# Side-chain substitutions in a minibinder for an S4 domain protein

The target is an RNA-binding S4 domain-containing protein from Alphaproteobacteria.

Target sequence: MNEKIRLDTWLWYARFYKSRTLSSKAISSGHLRVNSTKVNKPASKIQIDDVLTINYGNGVRLIQVKNLGSRRGPASEAQELYFDKSTKETTSFDLNSVSEKSNKSANKRPTKKDRRILDKIVAKTLE

Starting binder sequence: QEEEEEEESAASLKRKLRKLKKKIISTALRILRARAASNGNDDGDEEEEEQESTQRIINNLQFDLVTLIHEAQQILKKLKKA

Predicted starting complex, target first:
């Protein structure tokens, strides 16, 4: 029997949001995906090993549920509820390298050369 | 049939992966295009609302991109097992 917890409660326990109300609002506003599926119901259930994508407006976090938790504890306890995968996923697919490899300023529109560079990056990322 | 537990045949999975790769490239190009538009308006301090809107568009595209890459990697894992 798989234990599950409400998404809004877990986000609050893990300190991704300062209040459960803020967690619920973020979910209903479309800022959360669970296992690549958009979730808009704050009461949606999640379980250990689920992968969450969180859109903060100024950044995106990719995390995996490690533990369901039982309360909103201190920050050190909250960090033990998940694995943060954001750095690896974000770093491995670096769009800034497209501009550097094409040897041009970042303020120019992408060209056919940029697309070919992207094709190579995508192929390497999806090896 | 037992292959139906893999239900999504190798051909079906390859088709999904091809669609995802196209979407990943398209989304990445949209991010680059949005960055270029933002940089071309480097004195957008009078248009703080527009610059926040551009950053929000870029962030939403990055949100989609991360999701697409993760989904494609899951399909690749299934194909490698087949």
């Amino acid at each position: 029997m798989n234990e599950k917890i409400r998404l809004d409660t877990w986000l609050w326990y893990a300190r991704f949001y300062k209040s459960r109300t803020l967690s619920s609002k973020a979910i209903s506003s479309g800022h959360l995906r669970v296992n690549s599926t958009k979730v808009n119901k704050p009461a949606s259930k999640i379980q250990i090993d689920d992968v969450l994508t969180i859109n903060y407006g100024n950044g995106v976090r990719l995390i995996q549920v490690k533990n369901l938790g039982s309360r909103r504890g201190p920050a050190s306890e909250a960090q033990e509820l998940y694995f943060d995968k954001s750095t690896k996923e974000t770093t491995s697919f670096d769009l800034n390298s497209v501009s550097e490899k094409s040897n041009k300023s970042a303020n120019k529109r992408p060209t056919k050369k940029d697309r070919r560079i992207l094709d190579k990056i995508v192929a390497k990322t999806l090896e | 049939q037992e292959e139906e537990e893999e239900e999504e045949s190798a051909a079906s999975l390859k088709r999904k992966l091809r669609k995802l790769k196209k979407k990943i490239i398209s989304t990445a190009l949209r991010i680059l295009r949005a960055r270029a538009a933002s940089n071309g308006n480097d004195d957008g301090d009078e248009e703080e609302e527009e610059q926040e809107s551009t950053q929000r568009i870029i962030n939403n595209l990055q949100f989609d991109l991360v999701t697409l890459i993760h989904e494609a990697q899951q399909i690749l894992k299934k194909l490698k097992k087949a």

Every structure and outcome described here is a prediction, and none rests on a binding measurement.

Candidate 1. Phe63Tyr and Asp64Glu add a hydroxyl and lengthen an acid in the binder's third helix. The starting design has no settled position on the target, so neither old residue has assignable contacts. The score is essentially unchanged. This candidate also fails to settle, and the starting design stays.

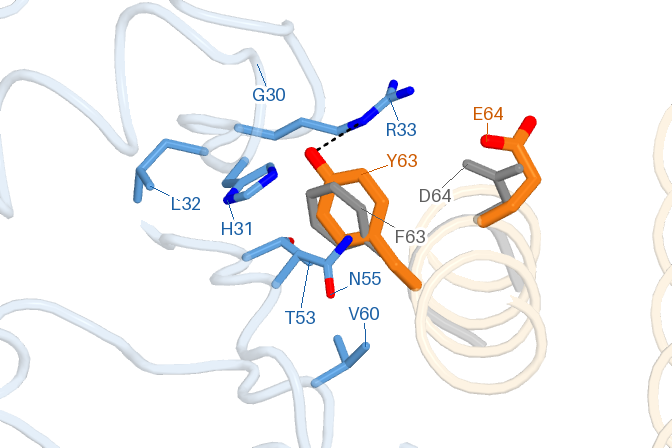
Phe63Tyr and Asp64Glu near target His31, Arg33 and Asn55, with old side chains gray, new ones orange and target residues blue. In every panel, a dashed line is a polar contact in that particular model; the description keeps to bonds found in a majority of the models.

Candidate 2. Ile31Val in the second helix and Gln73Ala in the third shorten side chains with no known partners. The pair is expected neither to help nor to hurt. No reliable interface emerges, and neither substitution is kept.

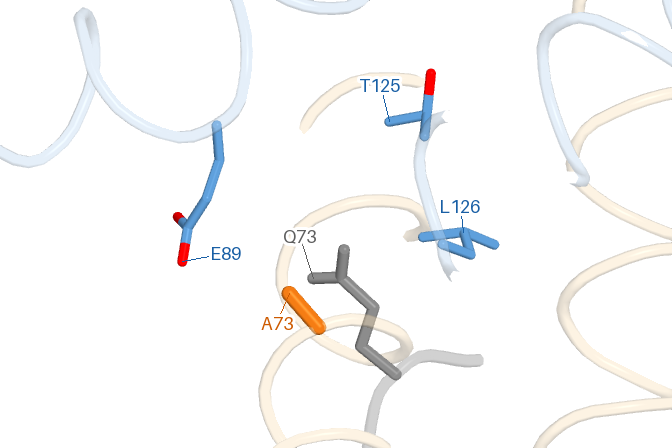
Gln73Ala with target Glu89, Thr125 and Leu126.

Candidate 3. Asn39Ser in the second helix joins Phe63Leu, again in the unplaced starting design. By the score the two designs are level. A defined interface does appear, with Ser39 against target Asn107 and Leu63 on target His31, Arg33, Thr53 and Asn55, but the pair is not retained.

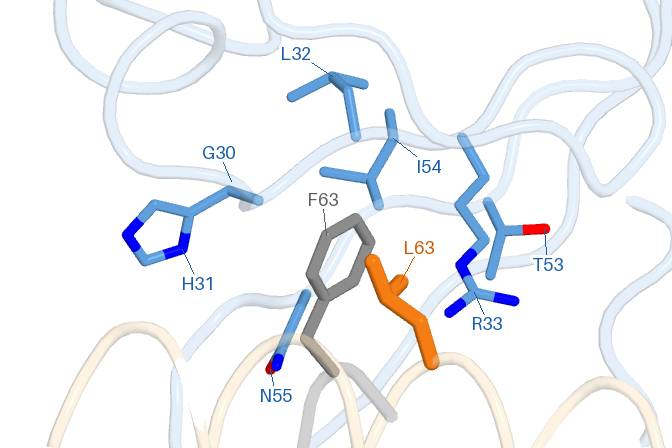
Phe63Leu with target His31, Arg33, Thr53 and Asn55.

Candidate 4. Ile24Met and Ala36Arg replace second-helix residues without established contacts. The candidate is superior by the score and becomes the best design so far. Met24 lies against target Phe93, Val122 and Leu126, while Arg36 reaches target Asn107 and Lys108 and forms a salt bridge with Asp114. A hydrophobic anchor and a charge pair about three turns apart plausibly hold the helix in place, though their contributions cannot be separated.

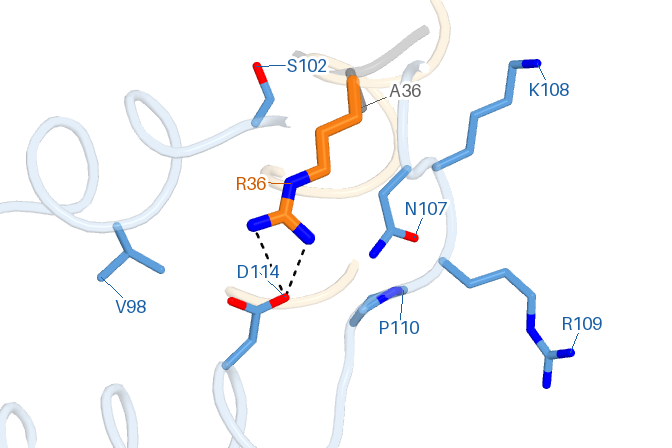
Ala36Arg with target Asn107, Lys108 and Asp114.

Candidate 5. Met24Leu alters the residue on target Phe93, Val122 and Leu126, and Leu29Gln the one on target Pro110 and Leu118. Together they are expected to hurt, and both are dropped. The binder loses its defined placement. Polar glutamine may suit its nonpolar neighbours poorly, or leucine may lack methionine's reach.

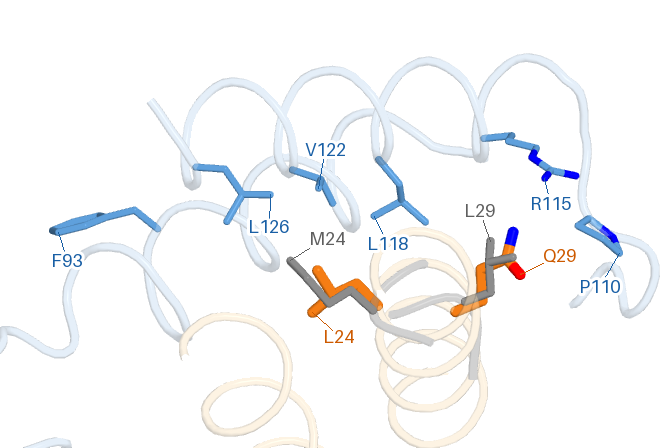
Met24Leu and Leu29Gln with target Phe93, Pro110, Leu118 and Val122.

Candidate 6. The substitutions are Ala28Gly, Thr67Ala and Gln73Lys. Ala28 touches target Phe93, Leu95 and Leu118; Thr67 hydrogen-bonds to target Arg33 and touches Ser36; Gln73 meets target Glu89. The score hardly moves, so candidate 4 stands. Gly28 only grazes the two leucines, Ala67 makes a backbone hydrogen bond to target Ser36, and Lys73 rests on target Thr125. Gains and losses, here and elsewhere, may cancel.

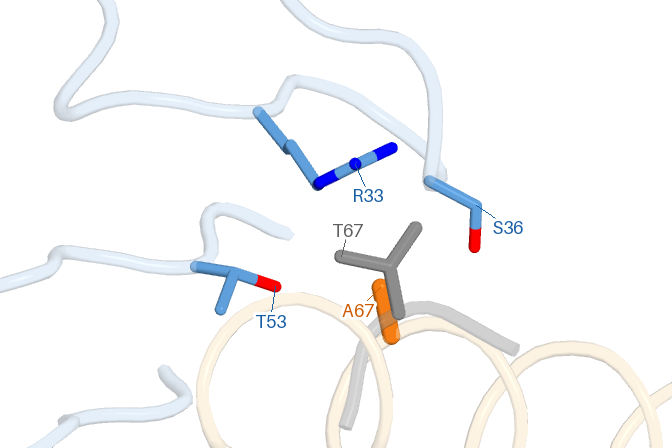
Thr67Ala with target Arg33, Ser36 and Thr53.

Candidate 7. Asn59Leu, Asp64Glu and Glu71Thr all fall in the third helix. Asn59 hydrogen-bonds to target Asn55 and the Gly59 backbone, Asp64 forms a salt bridge with target Arg33, and Glu71 brushes target Ser36. The result is inferior by the score and is set aside. No dependable placement remains. Leucine cannot reproduce the amide's hydrogen bonds, and a longer acid may misalign the salt bridge, but neither effect is isolated.

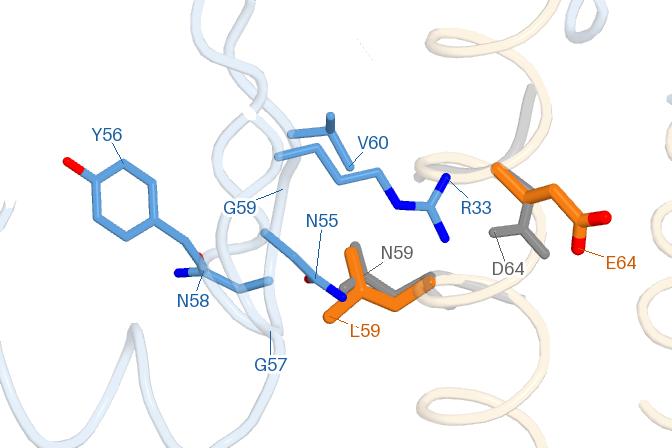
Asn59Leu and Asp64Glu, overlaid on the earlier design's pose, with target Arg33, Asn55 and Gly59.

Candidate 8. Ile25Met, His70Arg and Gln73Arg introduce longer side chains. Ile25 sits against target Asp119 and Val122, His70 against target Val51 and Leu62, and Gln73 against target Glu89. This set is expected to hurt and is not kept. The binder's position becomes uncertain, perhaps because Arg70 brings a charge to a hydrophobic patch or Met25 crowds its site.

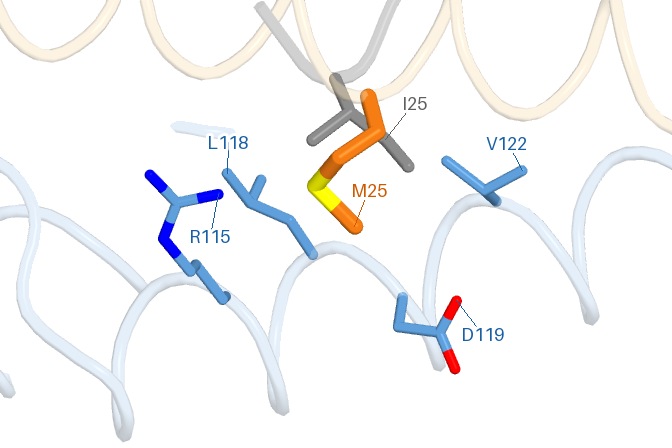
Ile25Met with target Arg115, Leu118, Asp119 and Val122.

Candidate 9. Lys21Asn, Leu29Val and Glu71Leu are made together. Lys21 lies along target Val122 and Leu126, Leu29 covers target Pro110 and Leu118, and Glu71 skims target Ser36. By the score this is far inferior to candidate 4, which stays. New contacts cannot be assigned, but shortening residues 21 and 29 may withdraw packing at two points along the second helix.

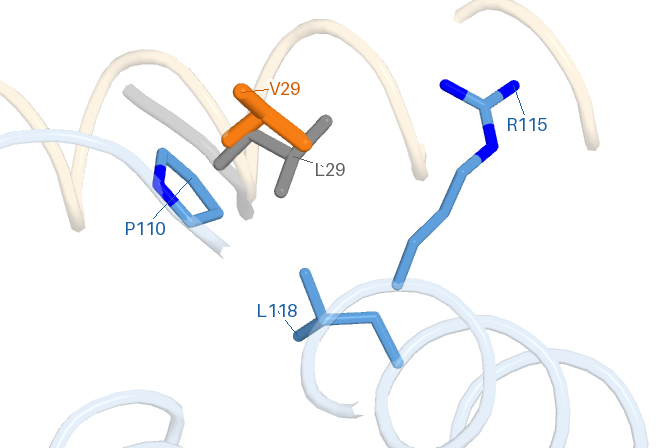
Leu29Val with target Pro110, Arg115 and Leu118.

Candidate 10. Ile25Thr, Arg33Glu and Thr67Pro span both contacting helices. Ile25 touches target Asp119 and Val122, and binder Arg33 touches target Pro110. Thr67 hydrogen-bonds to the target's own Arg33 and contacts Ser36. The combination is expected to help and becomes the best design so far. Thr25 hydrogen-bonds to target Asp119 and meets Arg115, Glu33 stays on target Pro110, and Pro67 rests on target Ser36 and Thr53. A hydroxyl probably suits the aspartate, and an acid may suit the basic loop around target Lys108 and Arg109. Proline usually strains a helix, and may be either useful or merely tolerated here.

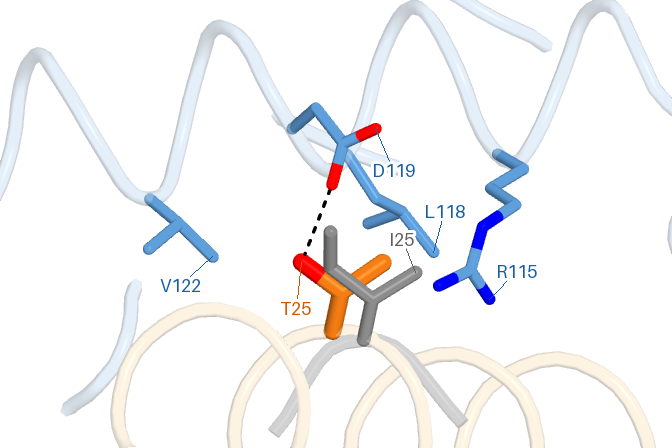
Ile25Thr with target Arg115, Asp119 and Val122.

Candidate 11. Phe63Ser replaces a ring spread across target His31, Leu32, Arg33, Thr53, Ile54 and Asn55, while Ile69Arg replaces a contact with target Phe93. The pair is expected to hurt greatly and is discarded. Ser63 hydrogen-bonds to target Asn55 and touches Val60, and Arg69 bonds to the backbone of target Thr125. These polar links apparently cannot repay the lost packing, and binder Asn59 also loses its bond to target Asn55.

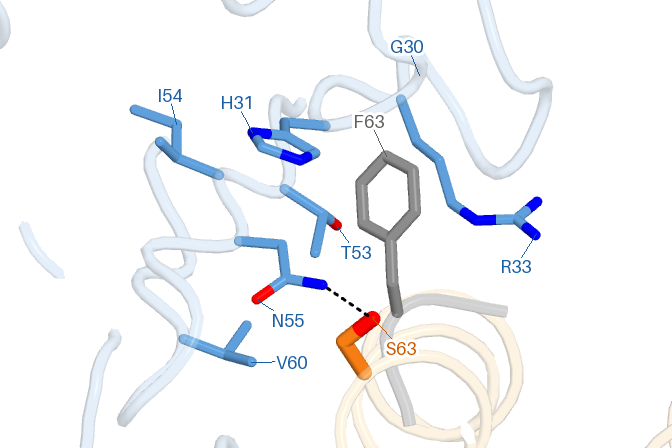
Phe63Ser with target His31, Arg33, Asn55 and Val60.

Candidate 12. Arg35Lys changes a hydrogen-bond donor to target Asn96, and Phe63Trp enlarges the ring lying on the target's strands. The candidate is far inferior by the score, leaving candidate 10 in place. Lys35 scarcely reaches target Leu95 and Asn96. Trp63 loses target Ile54 but adds Lys38, Val60 and a backbone hydrogen bond to Arg33. The larger ring may fit awkwardly despite its wider reach, or the lost arginine bond may matter.

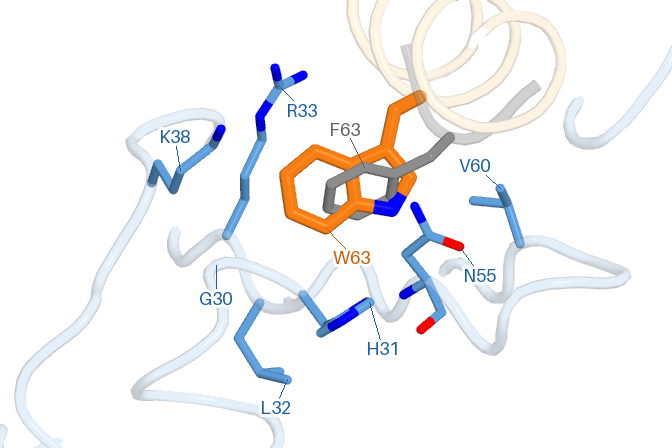
Phe63Trp with target His31, Arg33, Lys38 and Val60.

Candidate 13. Leu29Ile, Phe63Tyr and Leu65Ile are chemically conservative. Leu29 contacts target Pro110, Asp114, Arg115 and Leu118, Phe63 covers the strands, and Leu65 meets target Phe93. The trio is expected to hurt and is not adopted. Ile29 loses target Asp114, Ile65 keeps its partner, and Tyr63 retains the ring's packing while bonding to the backbone of target Gly30, Leu32 and Arg33. These contacts do not readily explain the decline.

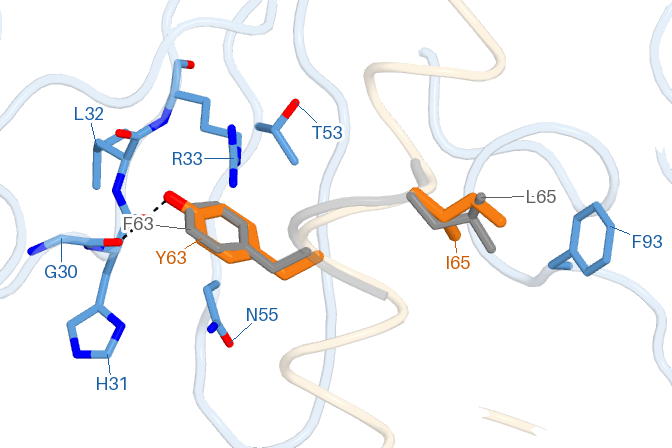
Phe63Tyr and Leu65Ile with target Gly30, Leu32, Arg33 and Phe93.

Candidate 14. Gln1Ser changes a terminal residue with no lasting target contact, and Glu71Asp shortens an acid that only brushes target Ser36. Superior by the score, this becomes the best design so far. Asp71 now hydrogen-bonds to that serine, while Ser1 remains unengaged. The shorter acid plausibly positions its carboxylate better, although it is not tested alone.

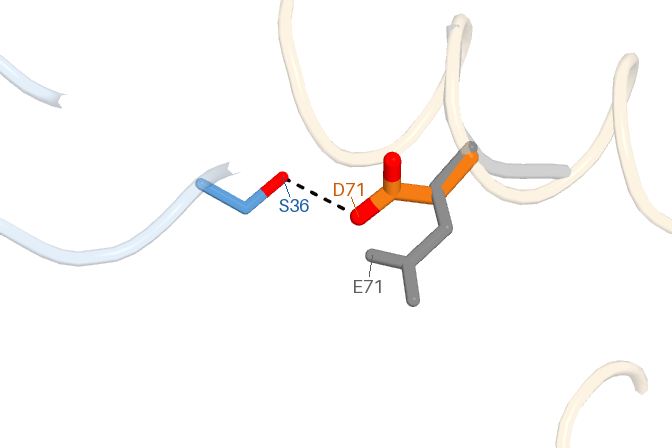
Glu71Asp with target Ser36.

Candidate 15. Arg36Lys accompanies Leu65Phe. Arg36 pairs with target Asp114, touches Lys108 and hydrogen-bonds to Ser102 and the Arg109 backbone; Leu65 touches target Phe93. The score rates this candidate inferior, and candidate 14 remains. Lys36 keeps the salt bridge but loses both hydrogen bonds, suggesting that arginine offers more than charge. Phe65 still meets target Phe93, but binder Ile69 no longer does, which may also contribute.

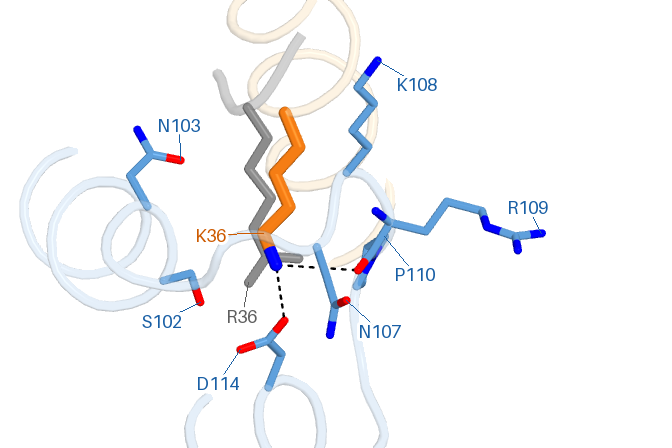
Arg36Lys with target Ser102, Lys108, Arg109 and Asp114.

Candidate 16. Ala28Gly trims a residue on target Phe93 and Leu118, and Leu76Val trims one on target Leu126. The pair is expected to help, giving a new best design so far. Gly28 has only slight contact with target Leu95 and Leu118, as does Val76 with target Leu126, but binder Gln73 gains a hydrogen bond to the backbone of target Thr125. Less bulk may let the helices settle differently. Ala28Gly also appears in the neutral candidate 6, so any benefit from it may depend on context.

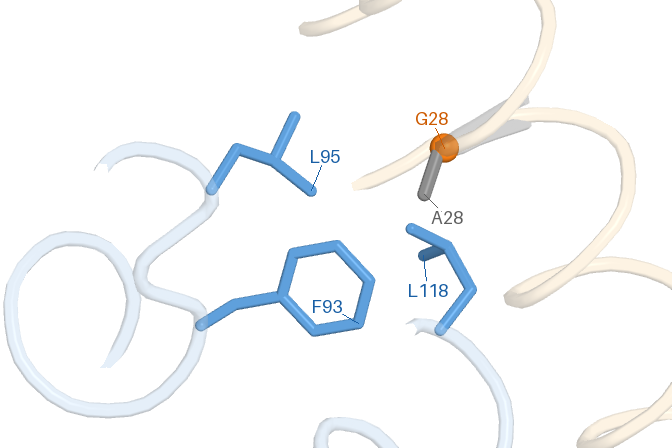
Ala28Gly with target Phe93, Leu95 and Leu118.

Candidate 17. Leu29Met changes the residue on target Pro110, Asp114, Arg115 and Leu118, and Lys80Arg one that just reaches target Glu127. No clear difference is expected, and neither is kept. Met29 retains all those partners except Asp114, while Arg80 grazes target Leu126 and Glu127. Flexible methionine seems able to stand in for leucine.

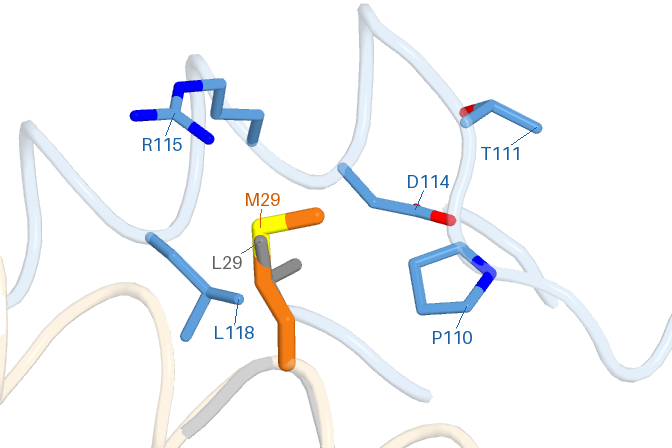
Leu29Met with target Pro110, Asp114, Arg115 and Leu118.

The best design overall is candidate 16, which is far superior to the start by the score and has a confidently predicted interface. It carries Gln1Ser, Ile24Met, Ile25Thr, Ala28Gly, Arg33Glu, Ala36Arg, Thr67Pro, Glu71Asp and Leu76Val.

Final binder sequence: SEEEEEEESAASLKRKLRKLKKKMTSTGLRILEARRASNGNDDGDEEEEEQESTQRIINNLQFDLVPLIHDAQQIVKKLKKA

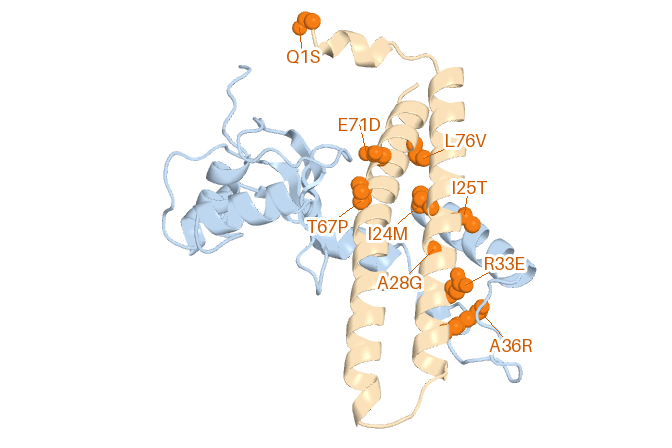
The whole final complex, with the target pale blue, the binder pale orange and side chains that differ from the start as orange spheres.

Because every candidate combines substitutions, the preferences at single positions are inferences. On the binder's second helix, the predictions favor long side chains that offer nonpolar surface: Lys21 and Met24 around target Val122, and leucine or methionine at 29 against target Pro110 and Leu118, with a small residue at 28. They also favor matched polar partners, with Thr25 at target Asp119, Glu33 beside target Lys108, and Arg35 and Arg36 forming salt bridges with target Glu100 and Asp114, respectively.

On the third helix, the predictions favor phenylalanine at 63 across the target's strands, framed by Asn59, Asp64 and Asp71, which bond to target Asn55, Arg33 and Ser36, respectively. Aliphatic Leu65 and Ile69 cover target Phe93, and His70 lies on target Val51 and Leu62. The choices to avoid are those seen in candidates expected to hurt: lysine for the arginines at 35 and 36, polar or beta-branched residues at 29, leucine at 59, arginine at 69 or 70, and serine, tyrosine or tryptophan at 63, even when they add hydrogen bonds.